Q: The target is an HTH arsR-type domain-containing protein from Actinomycetes.

Target sequence: MTRDTGAHRAAAADADQPDIDEIRLDAVLQATADPIRRHMLAVLAERGEVTAAEMNLPVTRATGSYHCRILRQAGWTYTRVRGRERYLSLRREDLDELYPGLVDAVLAAERTEQTRPR

Starting minibinder: PSKEVLAIFKEFMKEMDAIVKKDMAKSSDKPEKDFLDFSLDDTKDKVEDFLEENPNATPKEAKKFAKGLKKEYKKDKKAFKKDAKAQKANQ

In silico complex, binder last:
Amino acid sequence: MTRDTGAHRAAAADADQPDIDEIRLDAVLQATADPIRRHMLAVLAERGEVTAAEMNLPVTRATGSYHCRILRQAGWTYTRVRGRERYLSLRREDLDELYPGLVDAVLAAERTEQTRPR
Amino acid sequence: PSKEVLAIFKEFMKEMDAIVKKDMAKSSDKPEKDFLDFSLDDTKDKVEDFLEENPNATPKEAKKFAKGLKKEYKKDKKAFKKDAKAQKANQ
Repeated sequence: MTRDTGAHRAAAADADQPDIDEIRLDAVLQATADPIRRHMLAVLAERGEVTAAEMNLPVTRATGSYHCRILRQAGWTYTRVRGRERYLSLRREDLDELYPGLVDAVLAAERTEQTRPR
Repeated sequence: PSKEVLAIFKEFMKEMDAIVKKDMAKSSDKPEKDFLDFSLDDTKDKVEDFLEENPNATPKEAKKFAKGLKKEYKKDKKAFKKDAKAQKANQ
């Protein structure tokens, strides 16, 4: 459980969220190598800004928080703190600027992955 | 928080660091190692939140909270492995 004061949480979130020029392709791609994280990206793309709880992930809260951290540190998501709530959103504009077409390609690939036989 | 309570949590975090590092060394699975490392950071954050929210906590309350965190870690470790196994079976 992270500390829940708005100022402290906002500062901590900014500290482990990369600026756009700190985003690296390897981290961006590595963050997609997990079906839970790709599902999270699909939910964010469809629903916009939500909490991790609102995503109804099929994992425990601790596992969900872990996945949130990976996406945040890679530059896929931005975390906005409001009171005690942490809201995730997709950094689509930033990623589209850096890697045109990448976000949509990952989302399309995940949609295909969900319909293919394994 | 009292000096005794701070000492309880200092010793607890030393114990947790040893447990987590040993569990990480046993694993050959990088996602599991990363989760365990995350769990140690998460435990540290929970201790800090407890101290902030409970400045007058007694040593008994501190020990009870620490014991709960240790149980939570063990439960979360098992759940992570179960979640990972379930996802692999669905692929």

A: All structures and binding outcomes here are computed, and none has been measured.

Q: What do the binder replacements D41E, K46F and D49I together do to affinity?

A: They reduce predicted affinity, so the starting design remains the reference. In its second helix, D41 forms a salt bridge with target R69, K46 sits near the like-charged target R61, and D49 has no steady contact. The variant has no reliable pose, so no single replacement can be blamed.

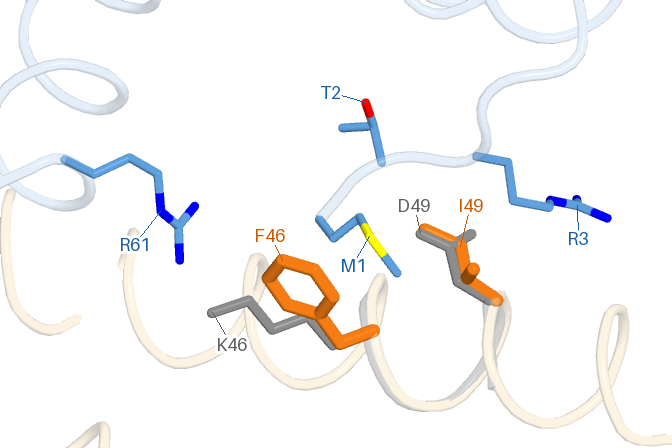
Binder D49I and K46F are overlaid on the earlier pose with target M1, T2, R3 and R61, old side chains in gray, new in orange and target residues in blue. Throughout, dashed lines are the polar contacts of just the one model drawn; the discussion ignores those that don't recur across predictions.

Q: Does the S39L and K85A variant hold onto the target as well as before?

A: Even better, by prediction, and it becomes the reference. S39, in the second helix, has no lasting contact, whereas leucine grazes target A62 and may extend the nonpolar surface there. Position 85, in the third helix, stays off the target either way. The credit belongs to the pair.

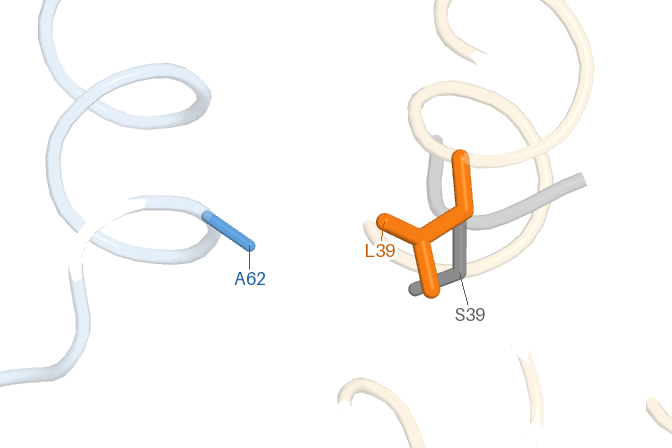
Binder S39L is shown with target A62.

Q: If we swap in F80H, does the binder hold on any differently?

A: Yes, its predicted hold weakens. F80, in the third helix, rests against target T63 and Y66, while histidine only brushes T63. The smaller, more polar ring probably covers this patch less well, so F80 stays.

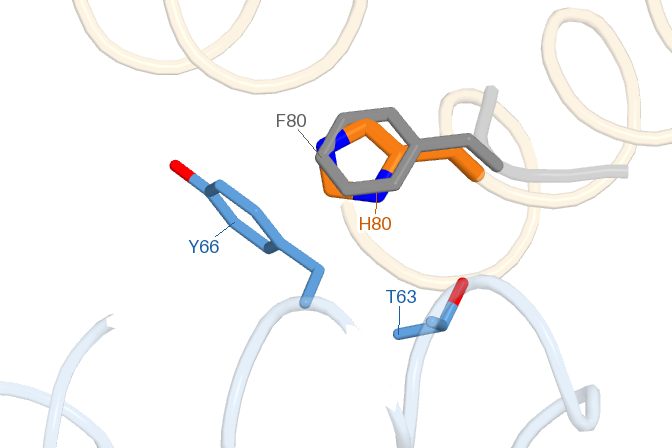
Binder F80H is shown with target T63 and Y66.

Q: Is it true that E48M, D49E and F80Y would leave binding unaffected?

A: No, predicted binding drops. In the second helix, methionine loses the hydrogen bond from E48 to target H8, while E49 keeps the salt bridge that D49 makes with target R9 in this reference. Y80 only skims target T63 and leaves target Y66, and binder F35 comes off target A62. Tyrosine's hydroxyl may fit poorly, but it is not tested alone.

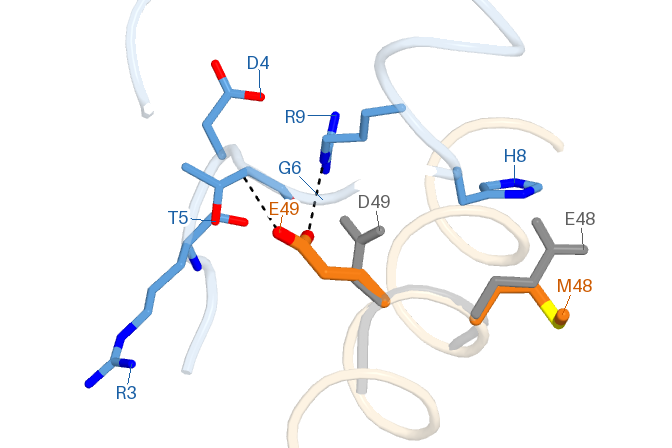
Binder D49E and E48M are shown with target R3, D4, T5, G6, H8 and R9.

Q: What outcome would you anticipate for D83E?

A: A predicted improvement, making this the reference. D83, in the third helix, only just reaches target V59 and T60. Glutamate packs against target V59 and hydrogen-bonds to target T63 and the backbone of target T60. Its extra methylene seems to bring the same charge within better reach of these partners.

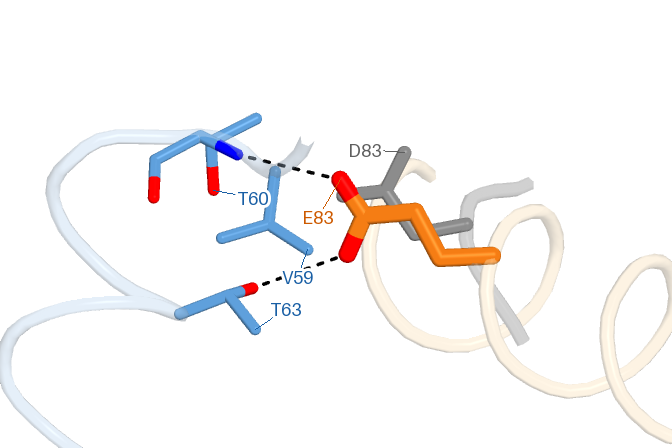
Binder D83E is shown with target V59, T60 and T63.

Q: What do A79H and F80H together do to affinity?

A: They lower predicted affinity sharply. A79 lightly touches target T60, and histidine presses more fully against it, but H80 keeps only glancing contact with target T63 and Y66. F80H is already unfavorable alone, and bulk next door may add to the cost.

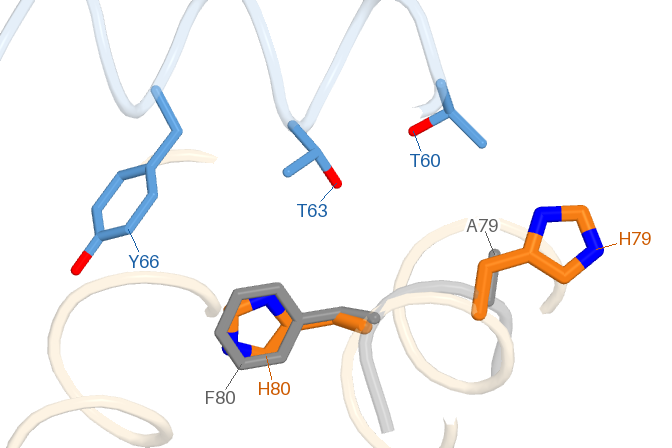
Binder F80H and A79H are shown with target T60, T63 and Y66.

Q: Does the L39F, D45F and F80I variant still hold on as well?

A: No, it is predicted to hold far less well. It replaces the leucine grazing target A62, a second-helix aspartate hydrogen-bonded to target H8, and the ring against target T63 and Y66. No dependable pose emerges, so the new contacts are unknown, but more hydrophobic side chains evidently are not enough.

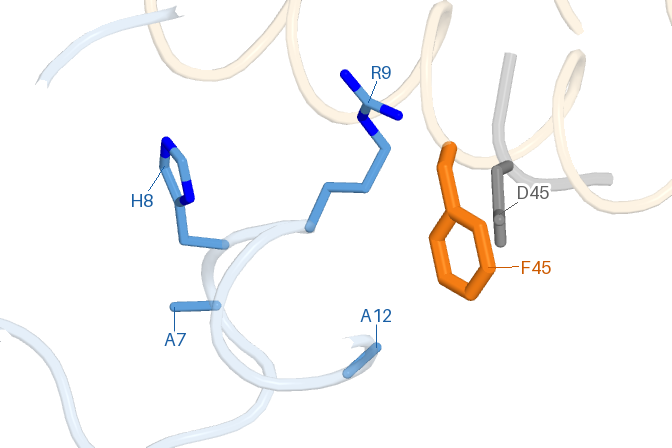
Binder D45F is shown with target A7, H8, R9 and A12.

Q: If we swap in D49T and E52D, is the hold any different?

A: Not really; the prediction is about the same, and the reference stands. Neutral threonine gives up D49's packing and salt bridge with target R9, position 52 has no steady partner either way, and the pose shifts. That bridge appears dispensable in this setting.

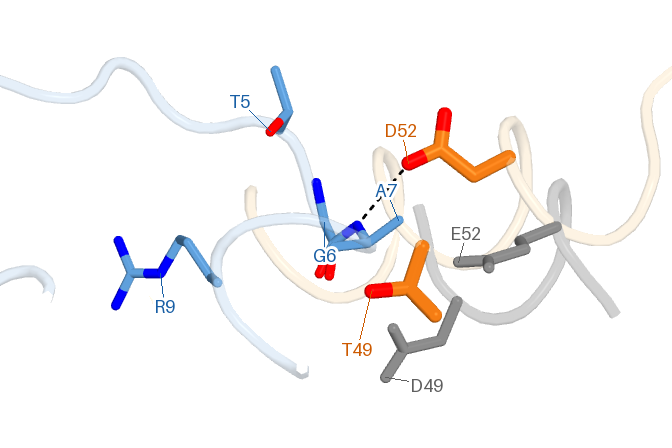
Binder D49T and E52D are shown with target T5, G6, A7 and R9.

Q: Is it true that E11D would leave binding unaffected?

A: Yes, essentially, in the prediction. This first-helix position makes no steady target contact with either acid, so shortening it probably matters little. E11 stays.

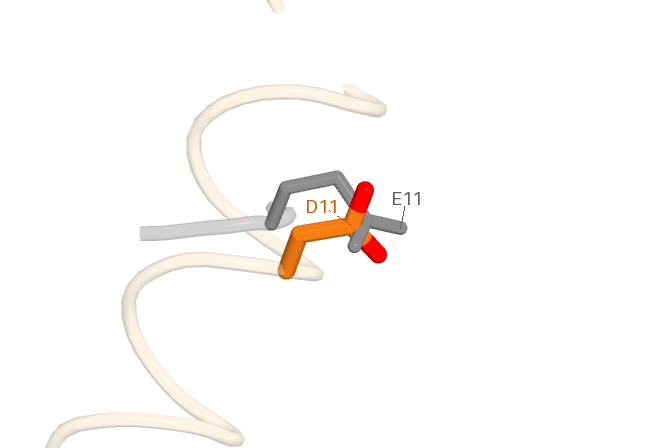
Binder E11D is shown, with no target residue close enough to draw.

Q: What would you expect from K30P with E53D?

A: Essentially no predicted change, so neither is kept. Both second-helix positions start without steady contacts, and P30 gains none. D53 packs against and hydrogen-bonds to target T5, and forms a salt bridge with target R84. Binder D34 also gains a hydrogen bond to target Y66, and binder Q87 meets target P35. Exposed polar contacts compete with water, which may help explain the lack of benefit.

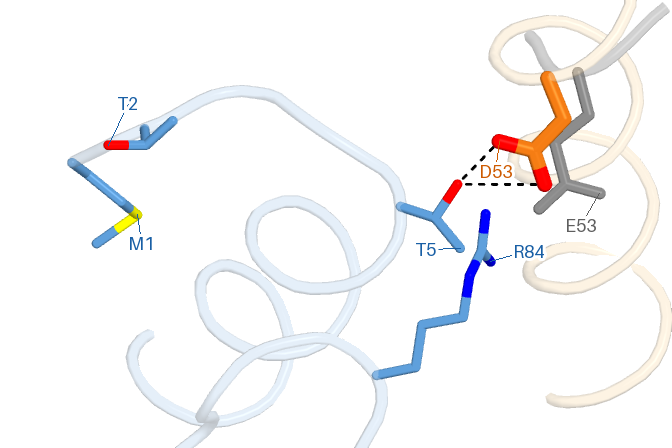
Binder E53D is shown with target M1, T2, T5 and R84.

Q: What does E72Q do to affinity?

A: It leaves predicted affinity about level, and E72 stays. This third-helix glutamate pairs with target R61 in the starting design but has no steady contact in the reference. Neither does glutamine, so removing the charge seems to cost little.

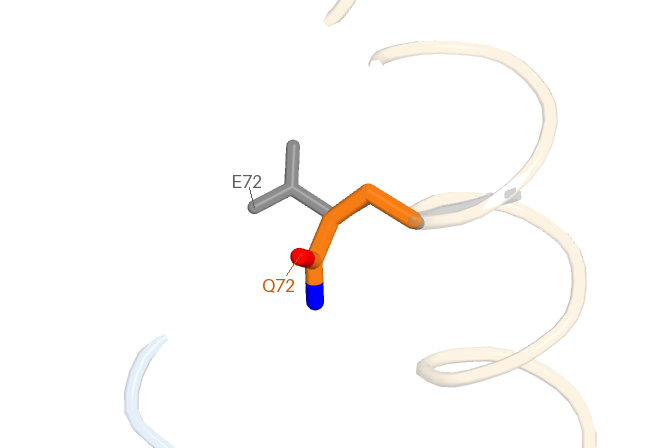
Binder E72Q is shown, with no target residue within drawing range.

Q: Does the K46A and F80M variant hold on as well as the reference?

A: No, the modelled hold is much weaker. Position 46 has no steady contact before or after, but M80 loses both target T63 and Y66. The pose shifts: binder D34 leaves target Y66, and binder F35 and D76 leave target A62. New contacts from binder D42, E53 and D76 to target R61, R84 and T60, respectively, do not compensate. Flexible methionine may be a poor substitute for a flat ring, though K46A could contribute.

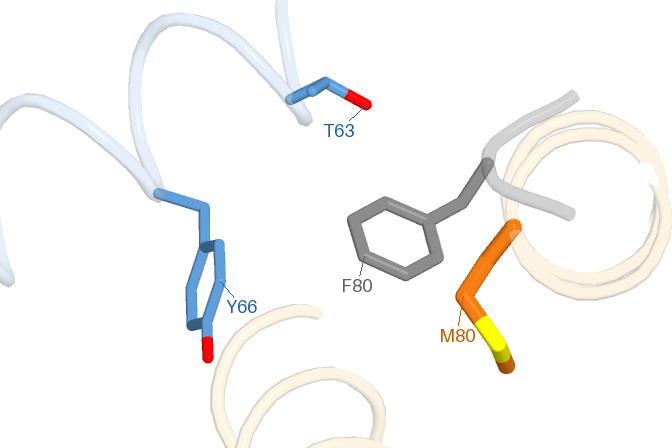
Binder F80M is shown with target T63 and Y66.

Q: If we swap in P31V, does the binder hold on differently?

A: Not appreciably, by prediction, so the reference stands. The backbone of P31, in the second helix, hydrogen-bonds to target Y66. Valine merely brushes that tyrosine, while binder D34 picks up a hydrogen bond to it, which looks like an even trade.

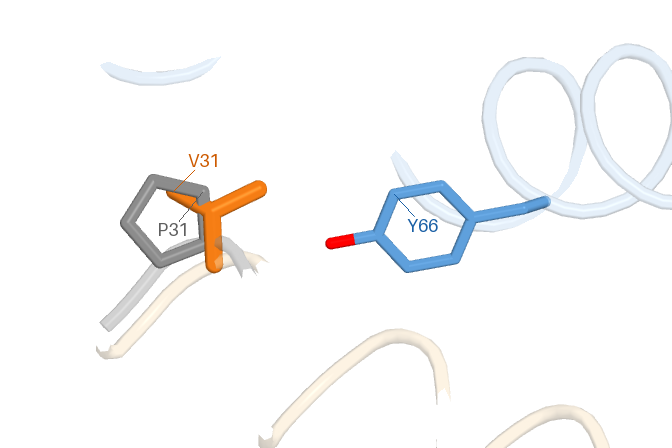
Binder P31V is shown with target Y66.

Q: Is it true that binder D34E would leave binding unaffected?

A: Yes, computed binding is much the same, and the aspartate stays. It already lies against target Y66. The longer glutamate keeps that packing and adds a hydrogen bond, but binder D49 loses its salt bridge with target R9. The two effects may cancel.

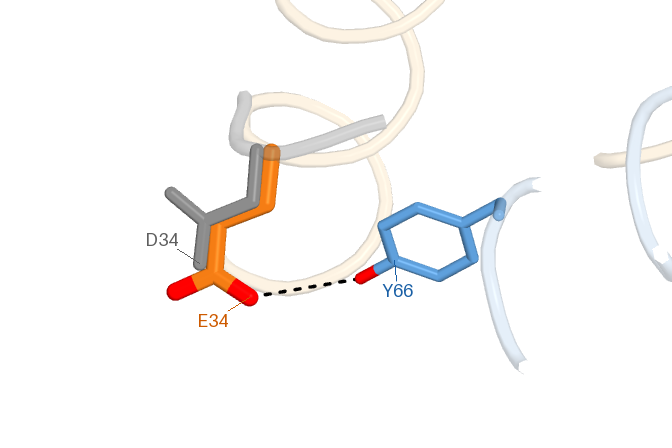
Binder D34E is shown with target Y66.

Q: What would you anticipate for L6E with F38E?

A: A large predicted decline. F38, in the second helix, packs against target S65, Y66 and R69. Glutamate keeps those neighbors and adds a salt bridge with the arginine, but the pose shifts. Binder D41 loses target R69, binder F80 loses target T63, and binder E83 loses target V59. Binder D37, D42 and D45 gain contacts with target arginines, yet charge pairing seems a poor replacement for aromatic packing. Position 6 stays off the target, but charging that first-helix leucine could disturb the fold, so the cause is uncertain.

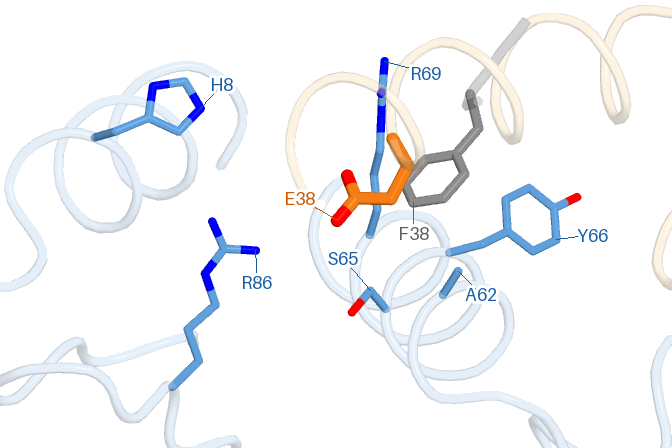
Binder F38E is shown with target H8, A62, S65, Y66, R69 and R86.

Q: What do D37W, F38Q and F80A do to affinity?

A: They cut predicted affinity steeply. Tryptophan replaces an aspartate that skims target R69, and both phenylalanines touching target Y66 disappear. The pose is too uncertain to read new contacts from. Losing both rings is a plausible cause, though the replacements cannot be separated.

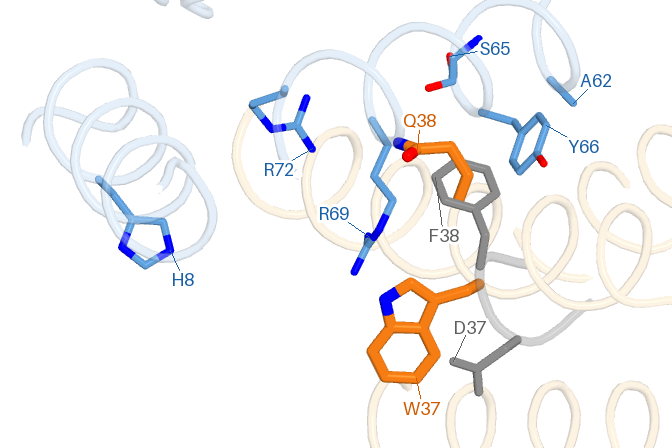
Binder F38Q and D37W are shown with target H8, A62, S65, Y66, R69 and R72.

Q: Does the A79Q variant still hold on as well?

A: No, its predicted hold is far weaker. Glutamine turns alanine's light touch on target T60 into fuller packing, and binder Q87 reaches target P35, but binder E83 loses its hydrogen bond to target T63. Together with the A79H-containing variant, this suggests that larger side chains crowd this spot.

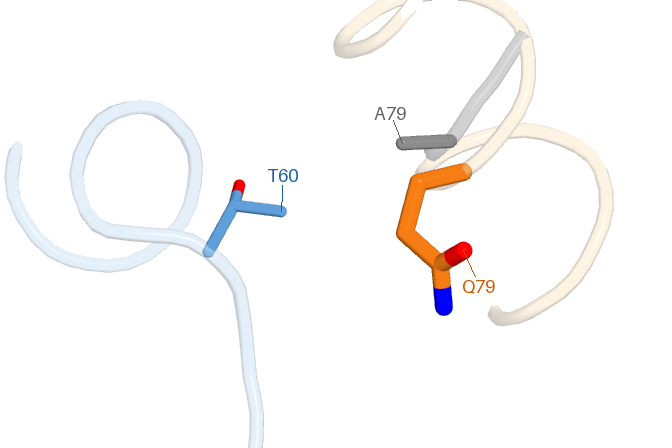
Binder A79Q is shown with target T60.

Q: If we swap in A7K, P31V and A84M, is the hold any different?

A: Yes, it is predicted to improve, and this becomes the reference. Positions 7 and 84, in the first and third helices, have no steady target contact before or after. V31 again grazes target Y66, its backbone hydrogen bond giving way to one from binder D34. Binder E83 now also packs against target T63, and binder Q87 hydrogen-bonds to target D34. Since P31V alone changes little, the other replacements or the combination probably act indirectly; the contacts do not show how.

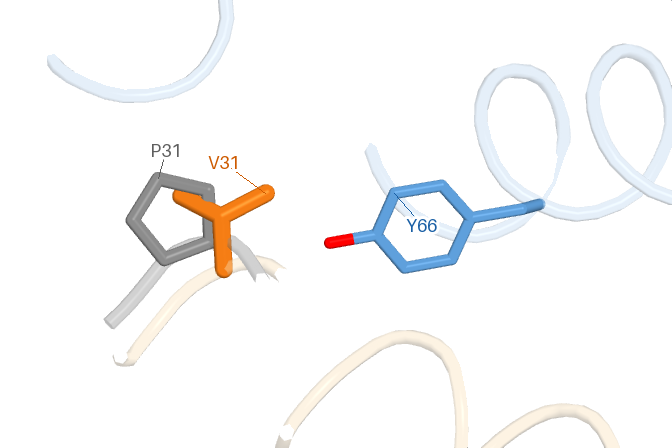
Binder P31V is shown with target Y66.

Q: Which design comes out best overall?

A: That latest reference, carrying A7K, P31V, S39L, D83E, A84M and K85A. It has a confidently modelled interface and is predicted to bind far better than the start.

Final sequence: PSKEVLKIFKEFMKEMDAIVKKDMAKSSDKVEKDFLDFLLDDTKDKVEDFLEENPNATPKEAKKFAKGLKKEYKKDKKAFKKEMAAQKANQ

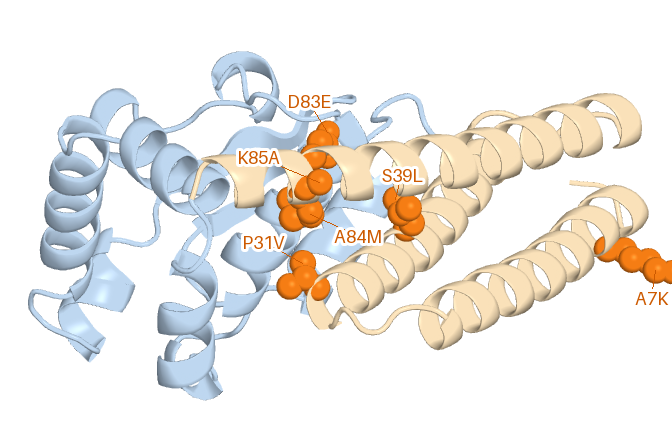
The final complex shows the target in pale blue, the binder in pale orange and the replaced side chains as orange spheres.

Q: What does this target want from a binder?

A: The predictions favor phenylalanines at binder positions 35, 38 and 80, covering the target helix around A62, T63, S65, Y66 and R69. The case for F80 is strongest, since every variant replacing it fares worse; F38 is only replaced in combinations, and F35 is untested.

Around this center, they favor glutamate at binder 83, long enough to reach target V59, T60 and T63, and a small alanine at binder 79. Binder D34 engages target Y66, where glutamate serves equally. Binder D41 pairs with target R69, binder D76 rests on target A62, and binder Q87 meets target D34 and P35. The bridge from binder D49 to target R9 looks optional.

The predictions argue against enlarging position 79, giving up the central phenylalanines, or counting on extra peripheral salt bridges to make up for lost packing.